Designing a minibinder for an M15 family metallopeptidase

Target, a Bacteroidota M15 family metallopeptidase or one domain of it: MDKPNQTKIQLLHPDLRELAISTFSQAEAKLTGRAKPRVTATLRTFKEQQDLYNLGRTVVNPDGRSNSKPMGNIVTNAKAGQSIHNYGLALDFVLIIDGKDTSWNMVKDYDQDGLSDWMEVVNIFKANGW

Starting binder: MSPSISPLEPSSSSSSSPYRASFSREDGRLILKVTFPDPDEIREAELDLDDSLSRDVAKAIGRFYGASESEISLIEEV

In silico complex, binder last:
Amino acid sequence: MDKPNQTKIQLLHPDLRELAISTFSQAEAKLTGRAKPRVTATLRTFKEQQDLYNLGRTVVNPDGRSNSKPMGNIVTNAKAGQSIHNYGLALDFVLIIDGKDTSWNMVKDYDQDGLSDWMEVVNIFKANGW
Amino acid sequence: MSPSISPLEPSSSSSSSPYRASFSREDGRLILKVTFPDPDEIREAELDLDDSLSRDVAKAIGRFYGASESEISLIEEV
Repeated sequence: MDKPNQTKIQLLHPDLRELAISTFSQAEAKLTGRAKPRVTATLRTFKEQQDLYNLGRTVVNPDGRSNSKPMGNIVTNAKAGQSIHNYGLALDFVLIIDGKDTSWNMVKDYDQDGLSDWMEVVNIFKANGW
Repeated sequence: MSPSISPLEPSSSSSSSPYRASFSREDGRLILKVTFPDPDEIREAELDLDDSLSRDVAKAIGRFYGASESEISLIEEV
């Protein structure tokens, strides 16, 4: 398991860290094709969550580029404290394709085993108590 | 559709979390209060209990953060 994944896992609730390492390692081993899992998020603070909630709602022109779209897109419906991420109890991942492209395509089956690579990772996590 | 994965039951840890949570109901809303030990902060949030997944999430937070079973039972009140 490489360093970026370990860094994110260490932000989880202390009781989840060893389980997350074991489970993610199993997922890495299961995916033998072009797709590999990458942890993208674990802990999100209350402030970070509130800032995300405000995007597309109260943050006008967040890029400063256009007056014809006064607000950006809504990215979450959860306010601070309403996401399980705010408690270090969630793990987000994406798939990295051929070591360079990100994907969250839930239906693509890169290893041709009848399940999407995404669902293979999800199933491994569920089998480990997630 | 962002894929978030989380456990709904803690592993059988004998040590309580250094974080603590309590629940209360206010005007039919469930309020979660969490004490974070470093820094020593108290945070409050209103939780959505409109579906069974949201209720399961609230229970998980309570269990990982050491809420009492009587407080966790507030989640199931209609």

The target site includes a strand bearing Leu91 and Phe93, nearby nonpolar residues such as Trp118, Phe125 and Trp130, and a surface formed by His13, Phe46, Ile84, Tyr87 and Leu89. All structures and outcomes here are computed, not measured.

Each mutant is compared with the template, the best design so far, and its replacements are kept only if it becomes the template. Replaced residues are the binder's; the residues they touch are the target's.

1. Helix residue Tyr65 touches His13, Tyr87 and Leu89 and hydrogen-bonds to the Tyr87 backbone. Does Tyr65→Arg tend to improve or spoil binding? Prediction: It tends to spoil it. No reliable binding arrangement emerges; a flexible, charged side chain may suit this partly nonpolar patch poorly.

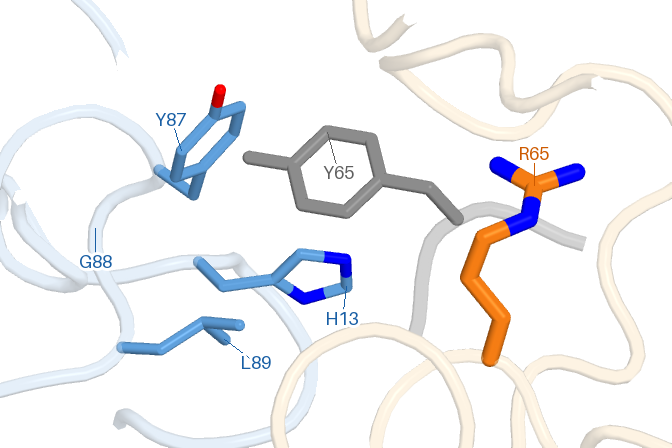
Tyr65→Arg overlaid on the template's pose, with the old side chain gray, the new one orange and target His13, Tyr87 and Leu89 blue. Dashes in these pictures mark polar contacts in a single prediction; the description keeps to bonds found in a majority of the models.

2. Strand residues Pro3 and Arg43 touch Trp118 and Phe46, respectively, while helix residue Phe64 meets His13, Leu16 and Leu89. Do Pro3→Gly, Arg43→Lys and Phe64→Met leave binding unchanged? Prediction: Yes, roughly. Gly3 trades Trp118 for a backbone hydrogen bond with Phe93. Lys43 and Met64 keep the old contacts, plausibly because they preserve charge and hydrophobicity, respectively.

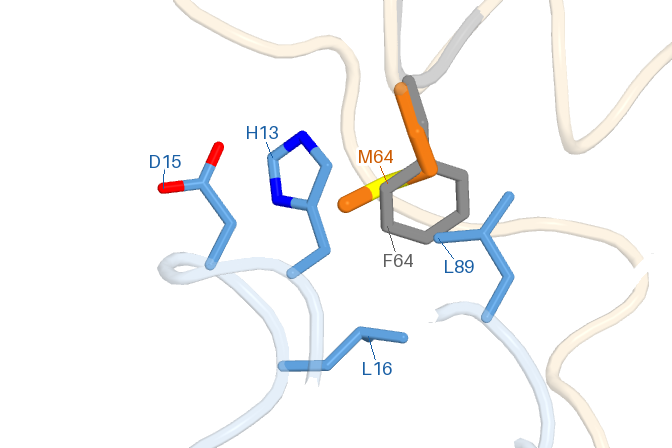
Phe64→Met beside target His13, Leu16 and Leu89.

3. In the helix, Val57 rests against Ile84, and Tyr65 against His13, Tyr87 and Leu89. Categorise Val57→Thr with Tyr65→Ser: affinity-enhancing, affinity-reducing or affinity-neutral. Prediction: About affinity-neutral. Thr57, shaped like valine, retains Ile84, but Ser65 only grazes His13. The contacts do not explain why losing the ring is tolerated here.

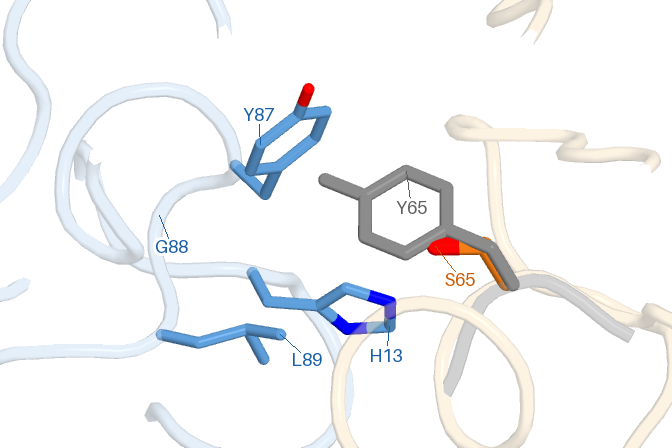
Tyr65→Ser beside target His13, Tyr87 and Leu89.

4. Among loop residues, Ser6 touches Ile84 and Ala90, Ser11 has no steady partner, and Phe36 meets Phe46. Do Ser6→Ala, Ser11→Gln and Phe36→Val tighten or loosen the modelled complex? Prediction: Neither, appreciably. Ala6 keeps only Ala90, Gln11 reaches Leu19, and Val36 loses Phe46. Gains and losses may cancel.

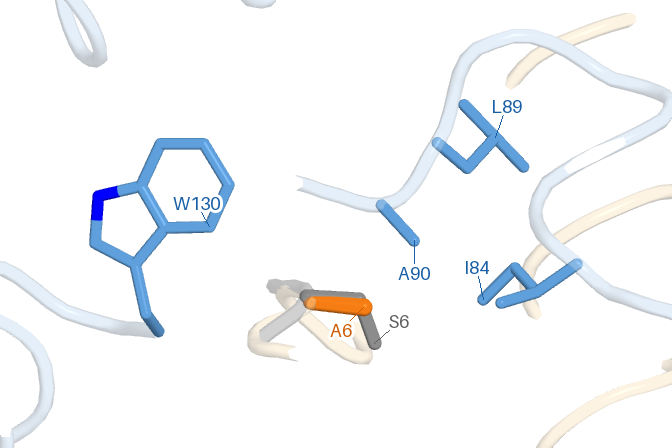
Ser6→Ala beside target Ile84 and Ala90.

5. Loop residue Tyr19 brushes Pro14; in the helix, Ala60 brushes Leu89 and Tyr65 lies against His13, Tyr87 and Leu89. Would a mutant with Tyr19→Glu, Ala60→Leu and Tyr65→Gln lose grip? Prediction: Yes, its grip would loosen. Its placement is uncertain. Added charge, added bulk or the lost rings could be responsible.

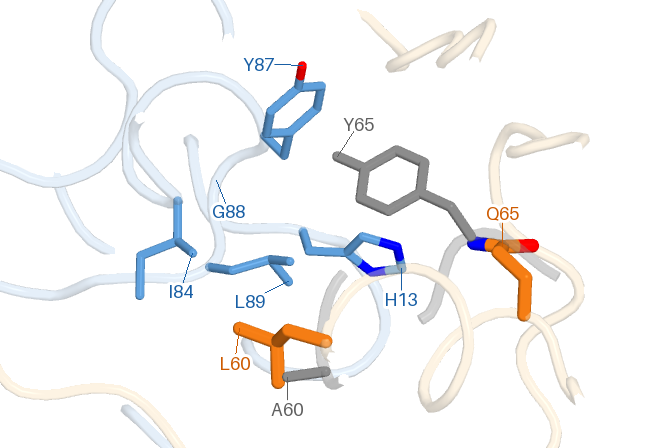
Tyr65→Gln and Ala60→Leu near target His13, Ile84, Tyr87 and Leu89.

6. Pro3, in the binder's first strand, touches Trp118. How does Pro3→Phe affect the thermodynamic favourability of binding? Prediction: It goes up, and this mutant becomes the template. Phe3 forms a backbone hydrogen bond with Phe93 and nestles among Phe93, Met106, Trp118 and Val122. Glycine also made that bond, in a mutant with no net gain, so the ring's hydrophobic burial probably matters.

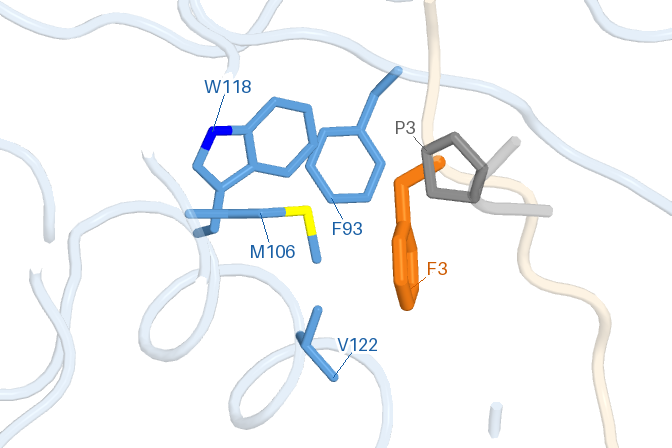
Pro3→Phe among target Phe93, Met106, Trp118 and Val122.

7. Loop residue Leu8 has no steady partner, strand residue Val34 touches Tyr87, and Phe36 touches Phe46 and Tyr87. Do Leu8→Phe, Val34→Pro and Phe36→Ser tend to improve or spoil binding? Prediction: They spoil it badly. No dependable complex is found. Proline lacks the backbone NH used in strand pairing, making it one suspect.

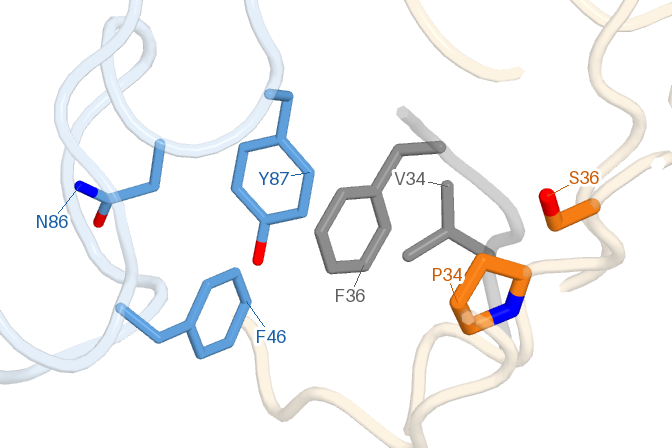
Phe36→Ser and Val34→Pro overlaid on the template's pose, near target Phe46 and Tyr87.

8. Ser6 now touches Ala90, and Val57 touches Ile84. Do Ser6→Asn and Val57→Ile leave binding unchanged? Prediction: Yes, essentially. Asn6 adds Ile84 and Ile57 keeps it, suggesting room for slightly larger side chains without much reward.

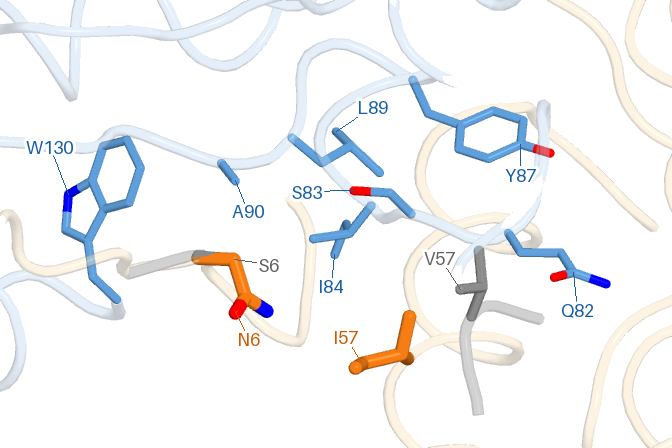
Ser6→Asn and Val57→Ile near target Ile84 and Ala90.

9. Leu8 makes no lasting contact, helix residue Ile61 touches Tyr87, and Phe64 meets His13, Leu16 and Leu89. Categorise the effect of Leu8→Asn, Ile61→Gln and Phe64→Trp on affinity. Prediction: Strongly affinity-reducing. The binder has no clear position. Glutamine may be too polar against Tyr87, or tryptophan too bulky, but neither is tested alone.

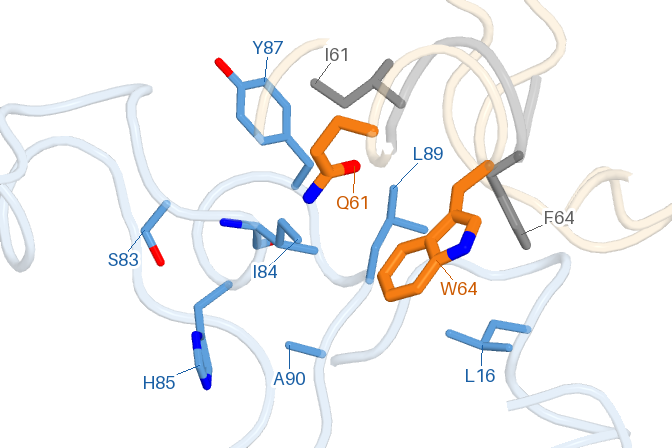
Phe64→Trp and Ile61→Gln overlaid on the template's pose, near target Leu16, Tyr87 and Leu89.

10. Leu8 lacks a steady partner, its loop neighbour Glu9 grazes Gly129, and strand residue Leu47 grazes Gly81. Do Leu8→Ile, Glu9→Asn and Leu47→Asp tighten or loosen the modelled complex? Prediction: They loosen it greatly, leaving its geometry uncertain. Such light contacts explain little; aspartate, a poor strand former, might disturb the binder's fold.

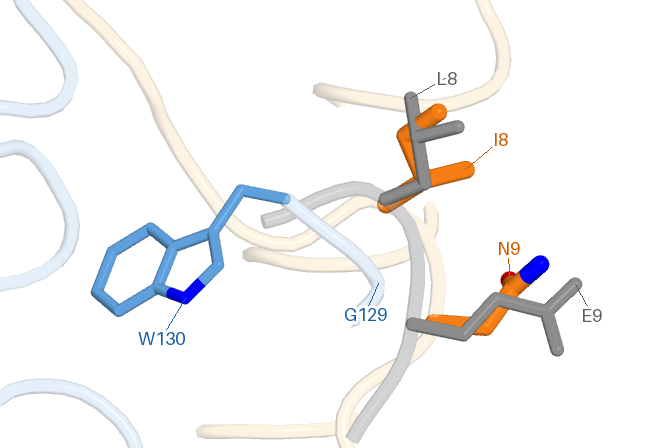
Leu8→Ile and Glu9→Asn near target Gly129 and Trp130.

11. Loop residue Ile5 forms a backbone hydrogen bond with Leu91 and touches Phe125 and Trp130; Arg43 touches Phe46. Would a mutant with Ile5→Pro and Arg43→Gln lose grip? Prediction: Yes, its grip would loosen. It cannot be placed reliably. Proline cannot donate a backbone hydrogen bond, which may matter while position 5 pairs with Leu91.

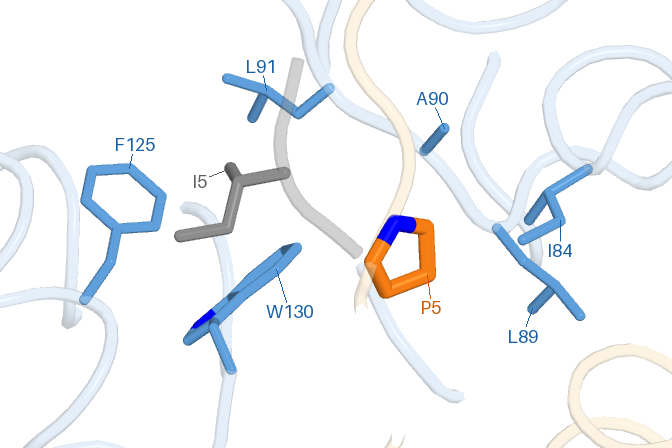
Ile5→Pro overlaid on the template's pose, near target Leu91, Phe125 and Trp130.

12. Tyr19 now touches His13 and Pro14, while Ala60 has no steady partner. How do Tyr19→Phe and Ala60→Arg affect the favourability of binding? Prediction: It goes down. Phe19 keeps both contacts and Arg60 reaches Ile84, but the binder's Phe64 loses His13. The long arginine may unsettle the helix's fit.

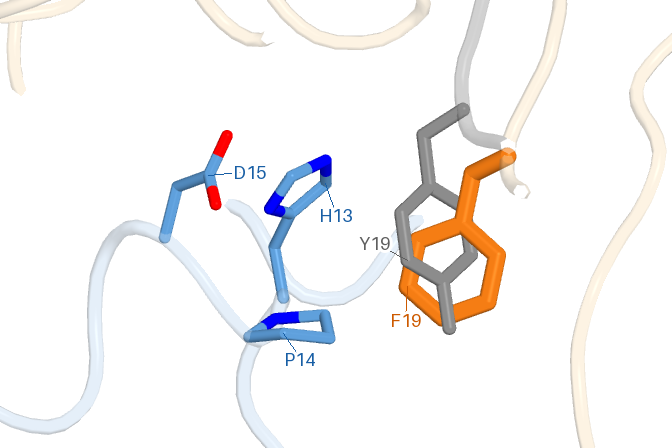
Tyr19→Phe beside target His13 and Pro14.

13. Phe36 lies against Phe46 and Tyr87. Does Phe36→Gln tend to improve or spoil binding? Prediction: It spoils it severely. No trustworthy arrangement remains. This template may depend on the ring's aromatic contacts, although the starting design tolerated valine here alongside other replacements.

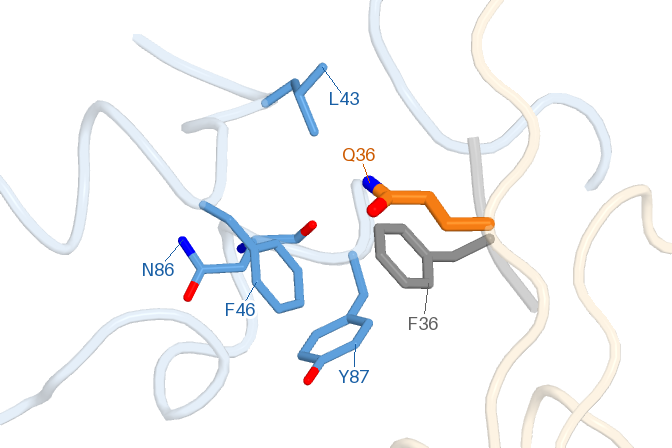
Phe36→Gln overlaid on the template's pose, near target Phe46, Asn86 and Tyr87.

14. Glu9 skims Gly129, loop residue Ser12 has no steady partner, and Ile61 touches Tyr87. Do Glu9→Arg, Ser12→Arg and Ile61→Val leave binding unchanged? Prediction: No, binding goes up, and this mutant becomes the template. Contacts at these positions hardly change, though the binder's Ile5 regains Phe93. The cause is unclear; added positive charge might complement the target's Asp15.

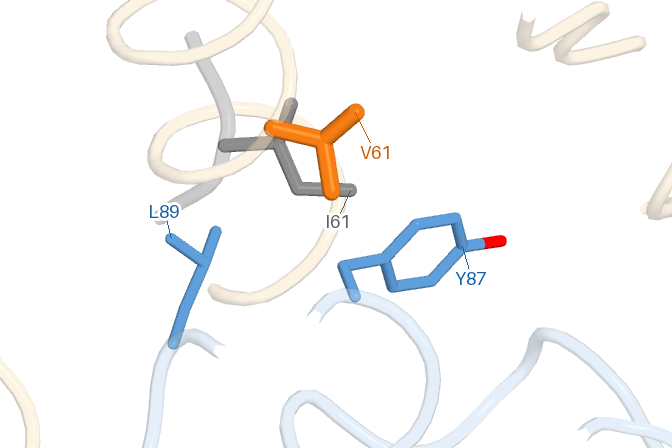
Ile61→Val beside target Tyr87 and Leu89.

15. Phe36 and Arg43 both touch Phe46 in this template. Categorise the effect of Phe36→Gln with Arg43→Gln on affinity. Prediction: Affinity-enhancing, and both enter the template. Gln36 hydrogen-bonds to the Asn86 backbone, Gln43 keeps Phe46, and the binder's Val34 gains it. Each replacement previously appeared in a weaker mutant, so the benefit seems to depend on their pairing or the changed template.

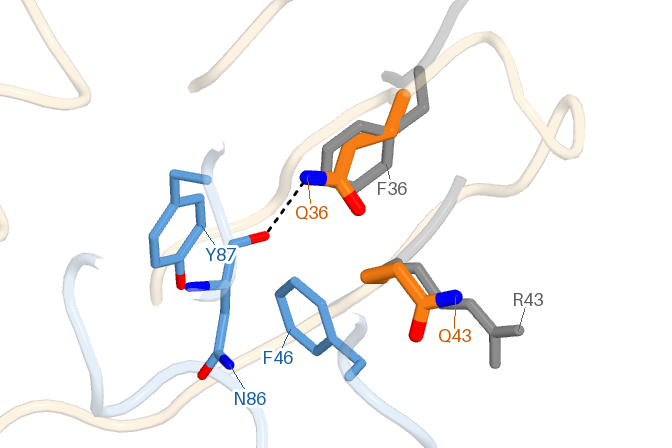
Phe36→Gln and Arg43→Gln near target Phe46, Asn86 and Tyr87.

16. In the loop, Ser6 now brushes Gly129 and Trp130, Arg12 brushes Asp15, and Ser17 has no steady partner. Do Ser6→Ala, Arg12→Ser and Ser17→Pro tighten or loosen the modelled complex? Prediction: They loosen it greatly. None of the new residues holds a contact, and the binder's Phe64 loses Asp15. Lost charge attraction or a stiffened loop could contribute.

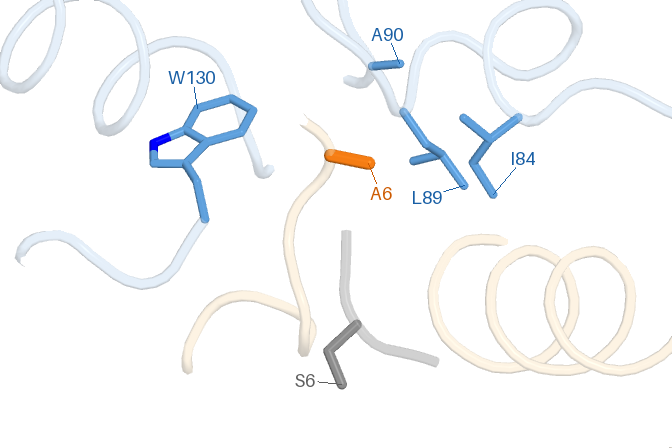
Ser6→Ala near target Ile84, Ala90 and Trp130, with the old binder overlaid on the new pose.

17. Ile5 now touches only Trp130, loop residue Pro39 has no steady partner, and Val57 meets Ile84 and Tyr87. Would a mutant with Ile5→Pro, Pro39→Arg and Val57→Ile lose grip? Prediction: No, its grip would tighten, and it becomes the template. Pro5 settles against Leu16 and Leu89, Arg39 grazes Thr45, and Ile57 adds Ser83. Proline may fit now because position 5 no longer pairs with Leu91, though no replacement earns sole credit.

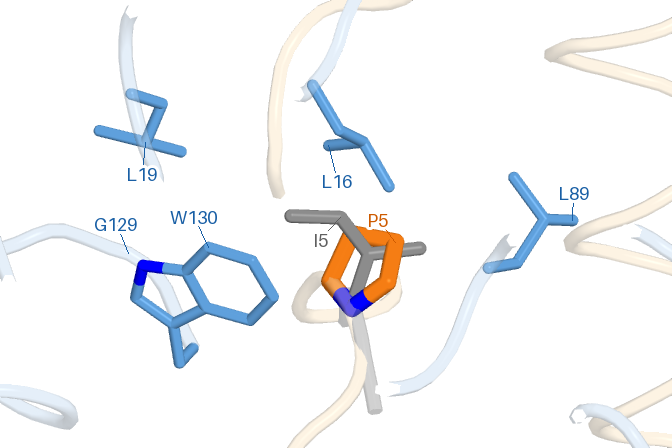
Ile5→Pro near target Leu16, Leu89 and Trp130.

18. Tyr65 touches His13 and Tyr87 and hydrogen-bonds to the Tyr87 backbone. How does Tyr65→His affect the favourability of binding? Prediction: It goes down sharply. His65 keeps the same partners and hydrogen bond, so the contacts do not explain the drop.

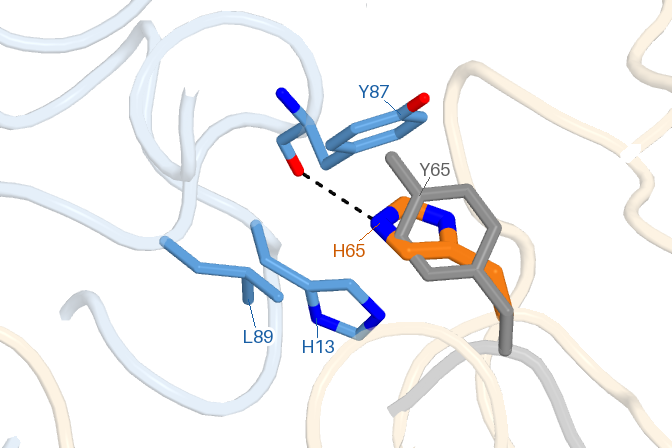
Tyr65→His beside target His13, Tyr87 and Leu89.

19. Phe3 now pairs with the Leu91 backbone and touches Phe93, Val122, Phe125 and Trp130; Phe64 meets His13, Asp15, Leu16 and Leu89. Do Phe3→Leu and Phe64→Arg tend to improve or spoil binding? Prediction: They spoil it badly. No convincing complex emerges. Leucine may underfill the aromatic pocket, or arginine may bring charge against the target's leucines.

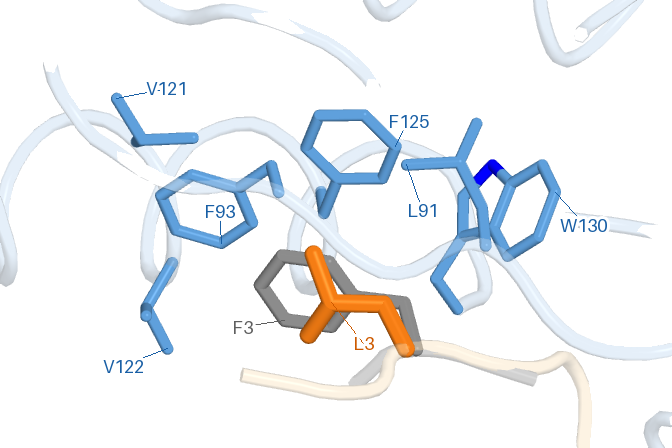
Phe3→Leu among target Phe93, Val122, Phe125 and Trp130.

The best design is mutant 17, predicted to bind far better than the start, with a confidently modelled interface: MSFSPSPLRPSRSSSSSPYRASFSREDGRLILKVTQPDRDEIQEAELDLDDSLSRDIAKAVGRFYGASESEISLIEEV

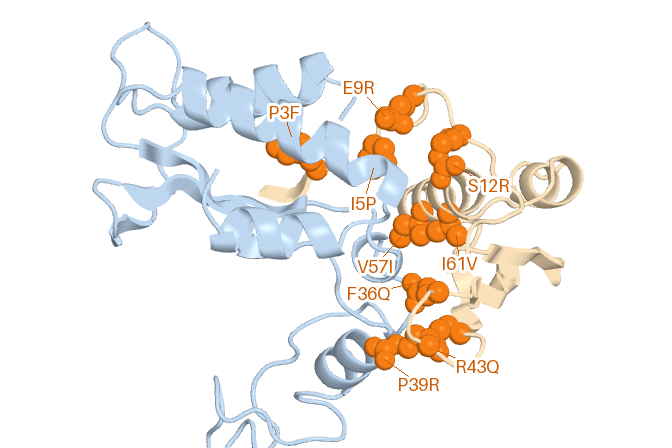
The final complex, with the target pale blue, the binder pale orange and side chains that differ from the start as orange spheres.

The predictions favour a binder strand paired with the target's, Met1 against Phe93 and Phe3 against Leu91. Position 3 suits an aromatic side chain among the target's Phe93, Val122, Phe125 and Trp130; Pro3→Phe is the only improvement isolated to one replacement.

On the binder's helix, they favour nonpolar residues at 57 and 61 against the target's Ile84 and Tyr87, phenylalanine or perhaps methionine at 64 against Leu16 and Leu89, and tyrosine at 65 beside His13 and Tyr87. At the edges, the binder's Arg12 forms a salt bridge with Asp15, while Gln36 and Gln43 flank Phe46.

They disfavour arginine or histidine at binder position 65 and, less certainly, polar residues at 61, arginine at 60 or 64, and proline or aspartate at strand positions 34 and 47, respectively. Pro5 and Gln36 are favoured only in context, so both need rechecking whenever the rest of the binder changes.